The target is the HTH arsR-type domain-containing protein.

Target sequence: MKTKPIFGVFFREKPAMMLVNLKNAKGEVYASNLAKQIDCTYSHVVKILQQMEKAGLINFDKQGRLKLLTLTKKGSEVAENIEKVKNLL

Starting binder sequence: SEYDERLRAMFLDQKADLIQTLKEQGYTKEAEVVSRILDKFGELVERKENKEENYNEFFIILEQFEFGDLSVSELINALEKLVEKVKNQ

The predicted pose of the binder on its target:
């Protein structure tokens, strides 16, 4: 999902859209899915995801060698509100 | 294929980022080792029919490292094993 330039005045685009994309996903989501979608390196994606987990927005569920990403209730609400703002801009 | 070209482009991008991450963390010698291993890996993978599977194995190892599940020495060992696996295909 791409944003208009004005969006970046209010939000860091990549973290914001990582959370929105996680909310809108149609299946299991791993860091690799987000890295591809946002065109972001794994180092940046993982750093952002760890900050989100610390903030209570997502959970990690280890599935073998990889970690499945899920939204918390708080994370879903944040993502929904970010998307509403995006759609108004 | 266009998909294969996209996978190779993603590999090269993630390789450069990993090398830079290691250098920034003070692992300059290890970054040189990883660079040589991944140059060899990339050359080998392009000769095999299992390009997607081989590149995906690298991405899994990279994700494990970025999440902190692998030390720098464990990363190098995993990458060396991956090169040997590709050689034997």
């Amino acid at each position: 999902m791409k944003t208009k330039p004005i969006f970046g005045v209010f939000f860091r685009e990549k973290p914001a859209m990582m959370l929105v994309n996680l909310k809108n996903a149609k299946g299991e989501v791993y860091a690799s899915n987000l890295a591809k979608q946002i065109d972001c390196t794994y180092s940046h994606v993982v750093k952002i995801l760890q900050q989100m987990e610390k903030a209570g927005l997502i959970n990690f569920d280890k599935q073998g060698r990889l970690k499945l990403l899920t939204l918390t209730k708080k994370g879903s609400e944040v993502a929904e509100n970010i998307e509403k703002v995006k759609n108004l801009l | 294929s266009e998909y294969d070209e996209r996978l190779r482009a993603m590999f090269l991008d993630q390789k450069a980022d990993l090398i830079q991450t290691l250098k920034e963390q003070g692992y300059t010698k290890e970054a040189e080792v990883v660079s040589r291993i991944l140059d060899k890996f990339g050359e080998l993978v392009e000769r095999k029919e299992n390009k997607e599977e081989n590149y995906n194995e690298f991405f899994i190892i990279l994700e494990q490292f970025e999440f902190g599940d692998l030390s720098v020495s464990e990363l190098i060992n995993a990458l060396e094993k991956l090169v040997e696996k590709v050689k034997n295909q």

All structures and binding effects described here were computed rather than measured.

The first variant carried the binder edit A16K, which left predicted binding essentially unchanged. Neither alanine nor lysine at this helix 1 position made a lasting contact with the target, so the added charge apparently had nothing to act on. The starting design remained the parent sequence.

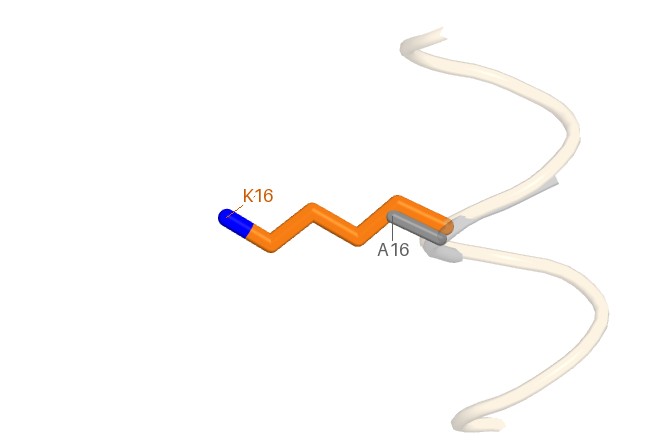
Close-up of A16K, with the old side chain in gray and the new one in orange; target residues, blue in other close-ups, are too distant to be drawn. Dashes in these pictures mark polar contacts in a single prediction; the description keeps to bonds found in a majority of the models.

With M10W, predicted affinity was much lower. The helix 1 methionine had rested against target K36 and Y42, whereas the tryptophan variant could not be placed reliably on the target. The bulky double ring may have been too large for this site, and methionine was retained.

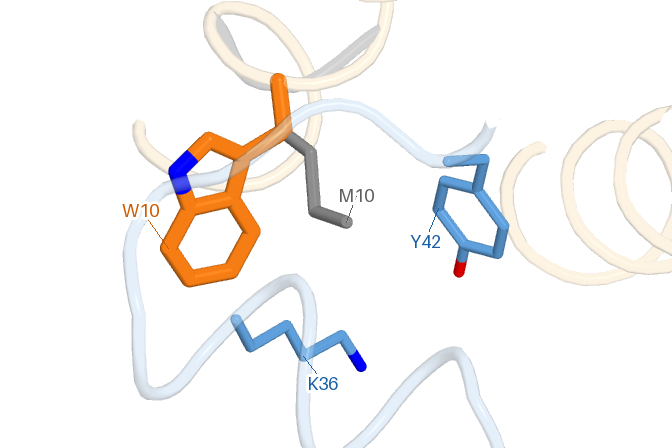
M10W laid onto the parent's pose, with target K36 and Y42.

D13K greatly improved predicted binding. The aspartate, on helix 1, had no stable partner, but lysine formed a salt bridge with target D39, hydrogen-bonded to its backbone and lay against target T41. Reversing the charge near an acidic residue probably accounted for the gain, which came even though binder M10 lost touch with target Y42. This variant became the parent sequence.

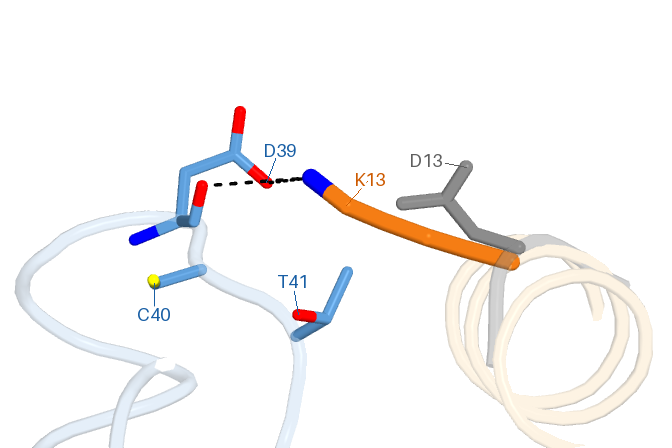
D13K beside target D39, C40 and T41.

On helix 3, E63I sharply reduced predicted binding and was dropped. Glutamate had reached target A31, Y42 and L66, while the shorter, branched isoleucine touched only Y42. Elsewhere, binder K13 lost its hydrogen bond to the target D39 backbone, and binder E66 lost contact with target Y42. A new contact between binder F67 and target Q50 evidently did not compensate.

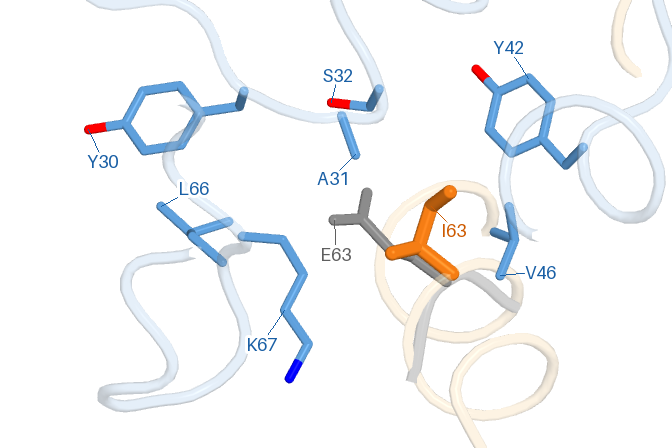
E63I among target residues including A31, S32, Y42 and L66.

Predicted affinity was also much lower for D17Q, so the parent sequence stood. Both side chains lay against target T41 from helix 1, but only aspartate hydrogen-bonded to target S43. Glutamine is also polar, yet its extra length and neutral amide probably suited that bond less well than a short carboxylate.

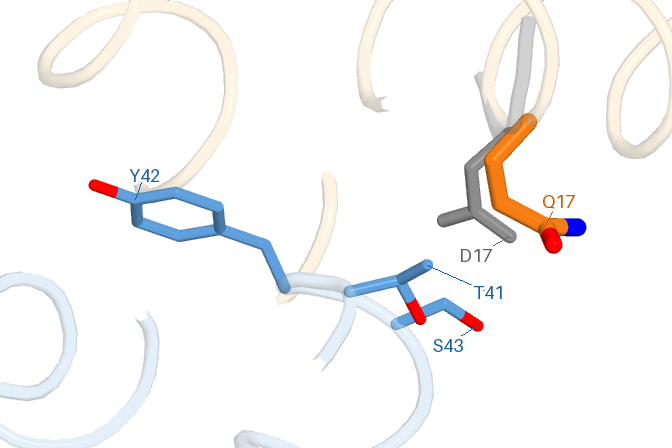
D17Q with target T41, Y42 and S43.

The E57W variant showed reduced predicted binding and was set aside. The helix 3 glutamate had formed a salt bridge with target R65, and tryptophan found no persistent contact in its place. Binder Q64 gained a hydrogen bond to the same arginine, but this seemed a poor substitute for the charge pair.

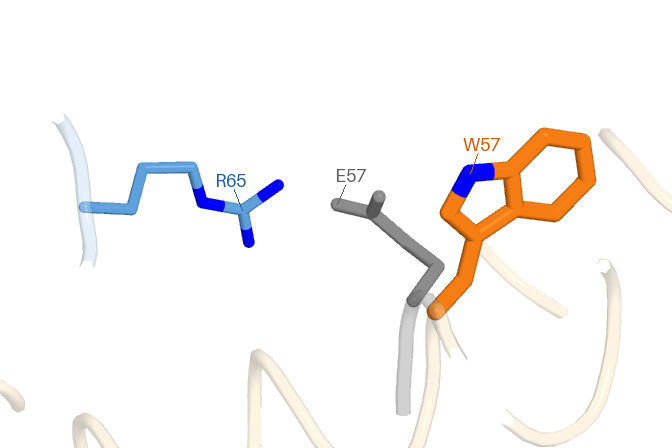
E57W and target R65.

Q14V lowered predicted affinity by a wide margin. From helix 1, glutamine had hydrogen-bonded to the backbone of target C40 and Y42 while fitting against T41 and Y42. The valine variant had no dependable bound arrangement, plausibly because a short, nonpolar side chain cannot supply those bonds. Glutamine stayed.

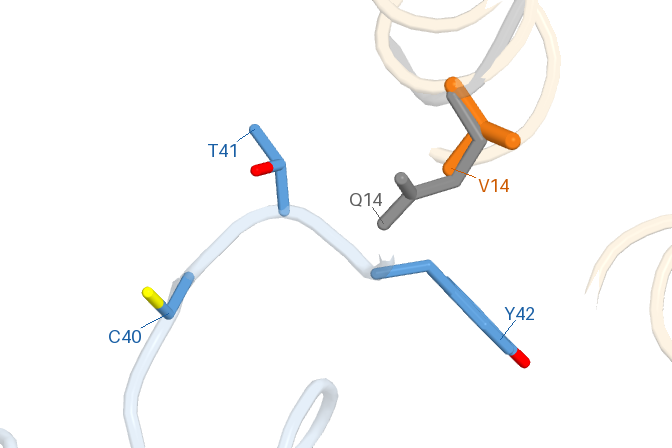
Q14V near target C40, T41 and Y42.

Predicted binding improved with M10F. In the parent sequence, methionine touched only target K36, whereas phenylalanine met A35, K36 and Y42, suggesting that a flat ring filled this patch better. Target K36 also gained a hydrogen bond from binder N56 and a contact with binder F59, although binder K13 lost its bond to the target D39 backbone. The edit joined D13K in the parent sequence.

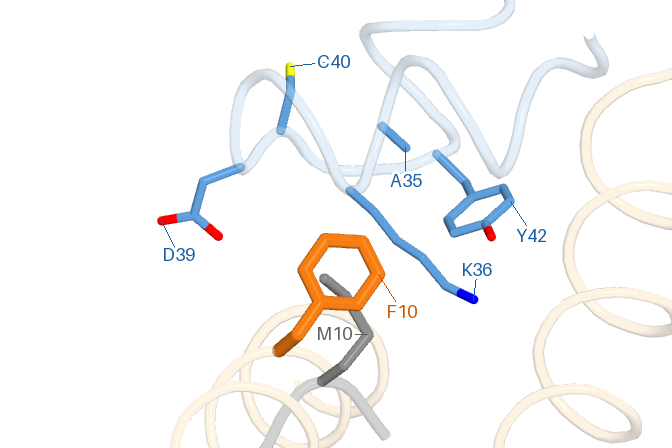
M10F with target A35, K36, D39, C40 and Y42.

For Q64Y, predicted affinity was lower, and the edit was not kept. Tyrosine preserved this helix 3 position's contact with target R65 and added a hydrogen bond to that residue's backbone. The contacts therefore did not explain the decline, and an extra hydrogen bond was no guarantee of a better prediction.

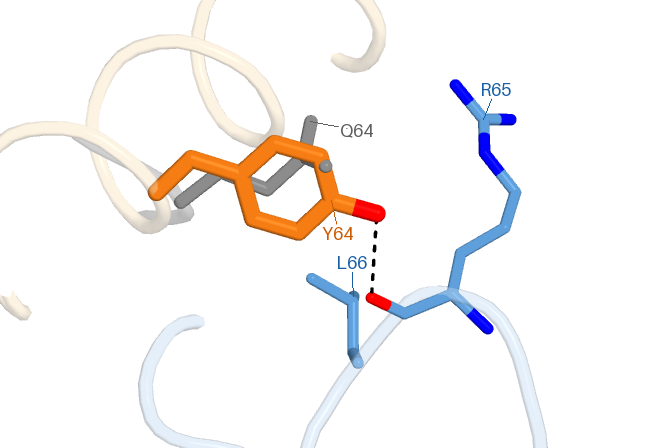
Q64Y alongside target R65 and L66.

A large reduction in predicted binding followed E63F. In the current parent sequence, glutamate lay against target A31, Y42 and L66 and hydrogen-bonded to the backbone of S32. Phenylalanine kept A31 and Y42 and reached target V46, but gave up L66 and the hydrogen bond. Together with E63I, this suggested a need for glutamate's flexible stem and polar tip, and E63 was retained.

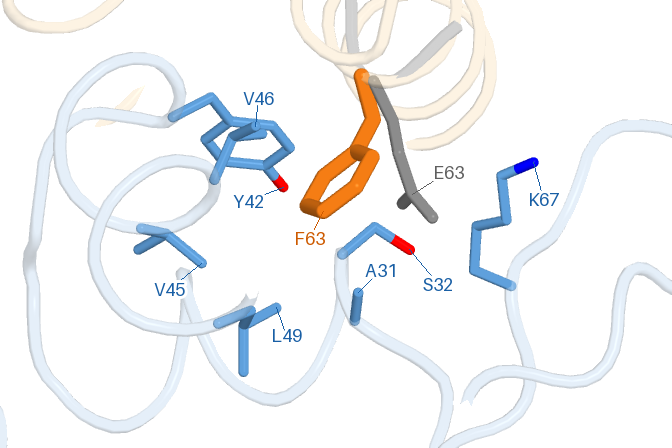
E63F among target residues including A31, S32, Y42 and V46.

K13R made no appreciable difference to predicted affinity. By this stage, the lysine's only steady contact was with target T41. Arginine kept it and formed a salt bridge with target D39, without a clear benefit. Either positive side chain seemed adequate near that aspartate, and the parent sequence kept lysine.

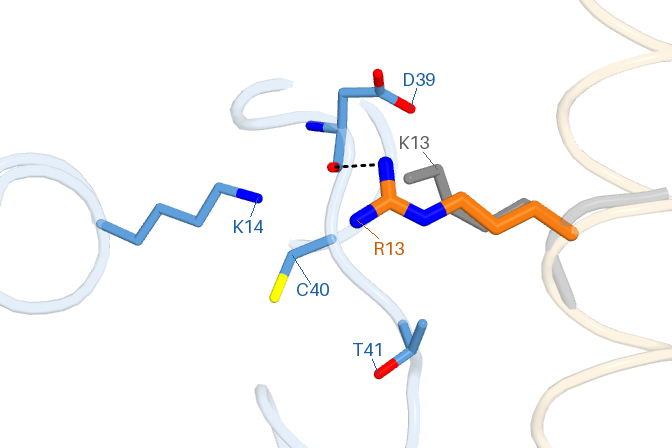
K13R with target K14, D39, C40 and T41.

F67I strongly reduced predicted binding and was discarded. The helix 3 phenylalanine had nestled against target V46, F60 and K67, but no trustworthy complex emerged with isoleucine. Although both residues are hydrophobic, the smaller, branched side chain probably could not span the surface covered by the ring.

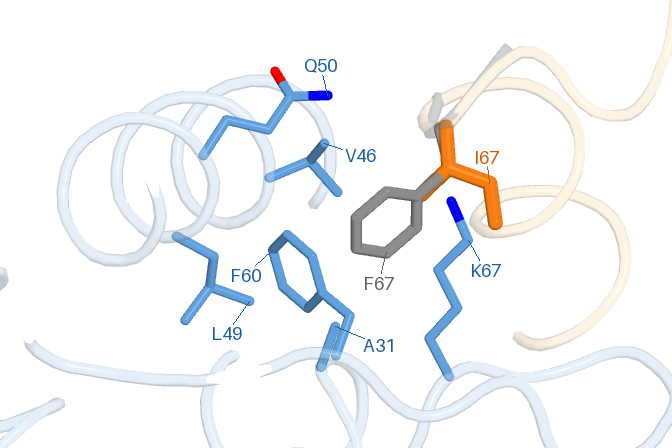
F67I superimposed on the parent's pose, with target residues including V46, F60 and K67.

At the same position, F67L gave lower predicted affinity, though the loss was less severe. Leucine maintained the contacts with target V46, F60 and K67, and binder Q64 gained a hydrogen bond to the target R65 backbone. Branching farther from the main chain may have let leucine fit better than isoleucine while still filling less space than phenylalanine. F67 remained in place.

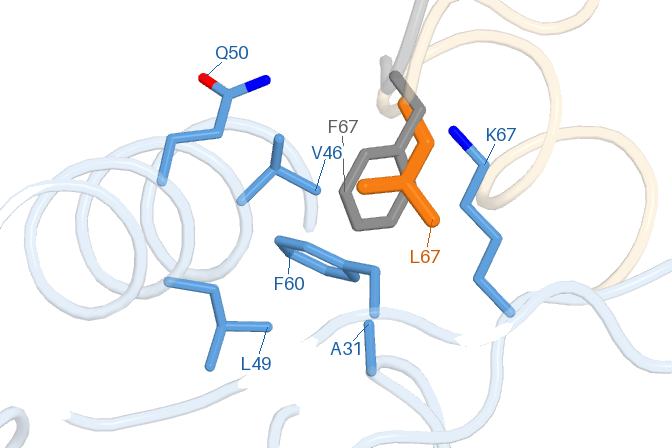
F67L facing target A31, V46, L49, Q50, F60 and K67.

The edit F10Y left predicted binding far below that of the parent sequence and was rejected. Phenylalanine had fitted against target A35, K36 and Y42, yet adding a hydroxyl made the binder's placement uncertain. Considered with the tryptophan variant, this pointed to a snug site with little tolerance for further bulk or a polar group on the ring.

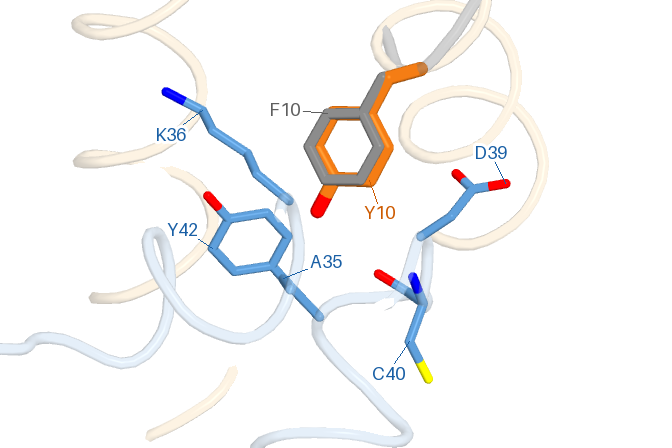
F10Y overlaid on the parent's pose, with target residues including A35, K36 and Y42.

Predicted affinity was higher with E66H. Histidine met the same target residues from helix 3 as glutamate had, namely Y42, S43 and V46, and binder D17 gained a hydrogen bond to the target S43 backbone. A largely neutral ring may have suited this uncharged patch better than a carboxylate, which is costly to shield from water. The edit was carried into the parent sequence.

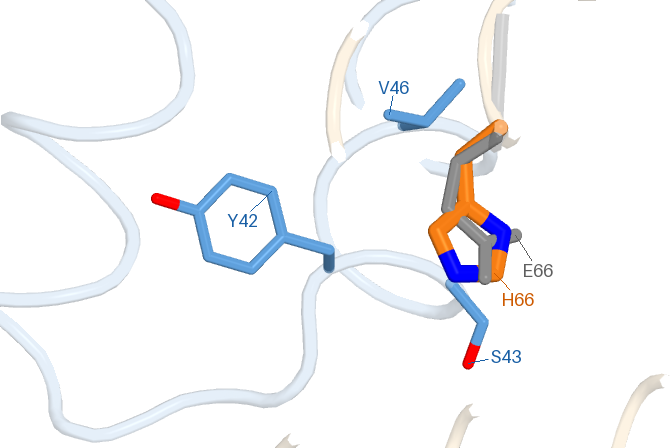
E66H next to target Y42, S43 and V46.

Q14I brought a steep reduction in predicted binding and was not adopted. Isoleucine still touched target T41 and Y42, but the hydrogen bonds to the backbone of C40 and Y42 disappeared. Binder K13 regained its bond to the target D39 backbone while coming close to the like charge of target K14. As with valine, the likeliest cause was the loss of glutamine's amide.

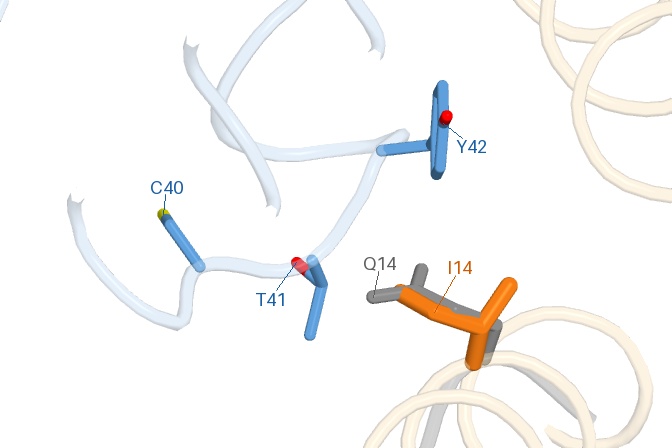
Q14I with target C40, T41 and Y42.

With N56D, predicted binding stayed about the same. The helix 3 asparagine had hydrogen-bonded to target K36, and aspartate formed a salt bridge with it instead. Exchanging one polar interaction for another apparently offered little, so asparagine was kept.

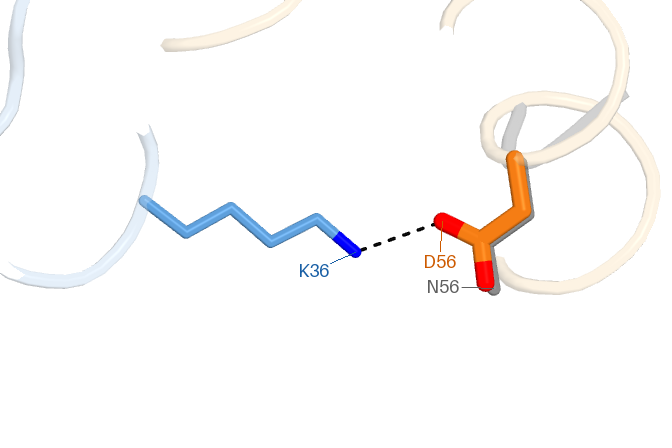
N56D and target K36.

The best design combined M10F, D13K and E66H. Its predicted affinity was much higher than that of the starting binder, and its interface was modelled with confidence.

Final binder sequence: SEYDERLRAFFLKQKADLIQTLKEQGYTKEAEVVSRILDKFGELVERKENKEENYNEFFIILEQFHFGDLSVSELINALEKLVEKVKNQ

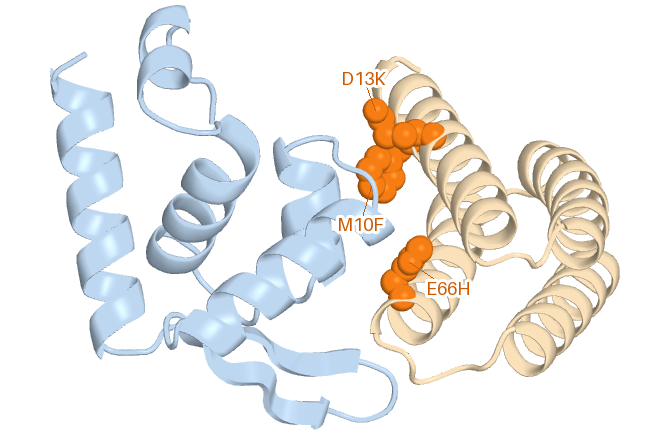
The whole final complex, with the target in pale blue, the binder in pale orange and the side chains that differ from the start as orange spheres.

Overall, the predictions favored a binder whose helices 1 and 3 gathered around target Y42. On helix 1, they preferred phenylalanine at position 10 against target A35, K36 and Y42, and lysine or arginine at 13 near target D39. They also favored precise hydrogen bonding, from glutamine at 14 to the backbone of target C40 and Y42, and from aspartate at 17 to target S43.

On helix 3, the preferred residues were asparagine or aspartate at 56 for target K36, glutamate at 57 for target R65, and glutamate at 63 to lie along target A31, Y42 and L66 and bond to the S32 backbone. Histidine at 66 suited target Y42, S43 and V46, and phenylalanine at 67 suited target V46, F60 and K67. Binder F59, I60 and L62 added hydrophobic contacts but were never varied.

The predictions argued against tryptophan or tyrosine at binder position 10, aspartate at 13, glutamine at 17, tyrosine at 64 and aliphatic replacements for the ring at 67. They likewise disfavored hydrophobic side chains at 14, 57 and 63, where the target offered a backbone group or a charge for a polar residue to pair with.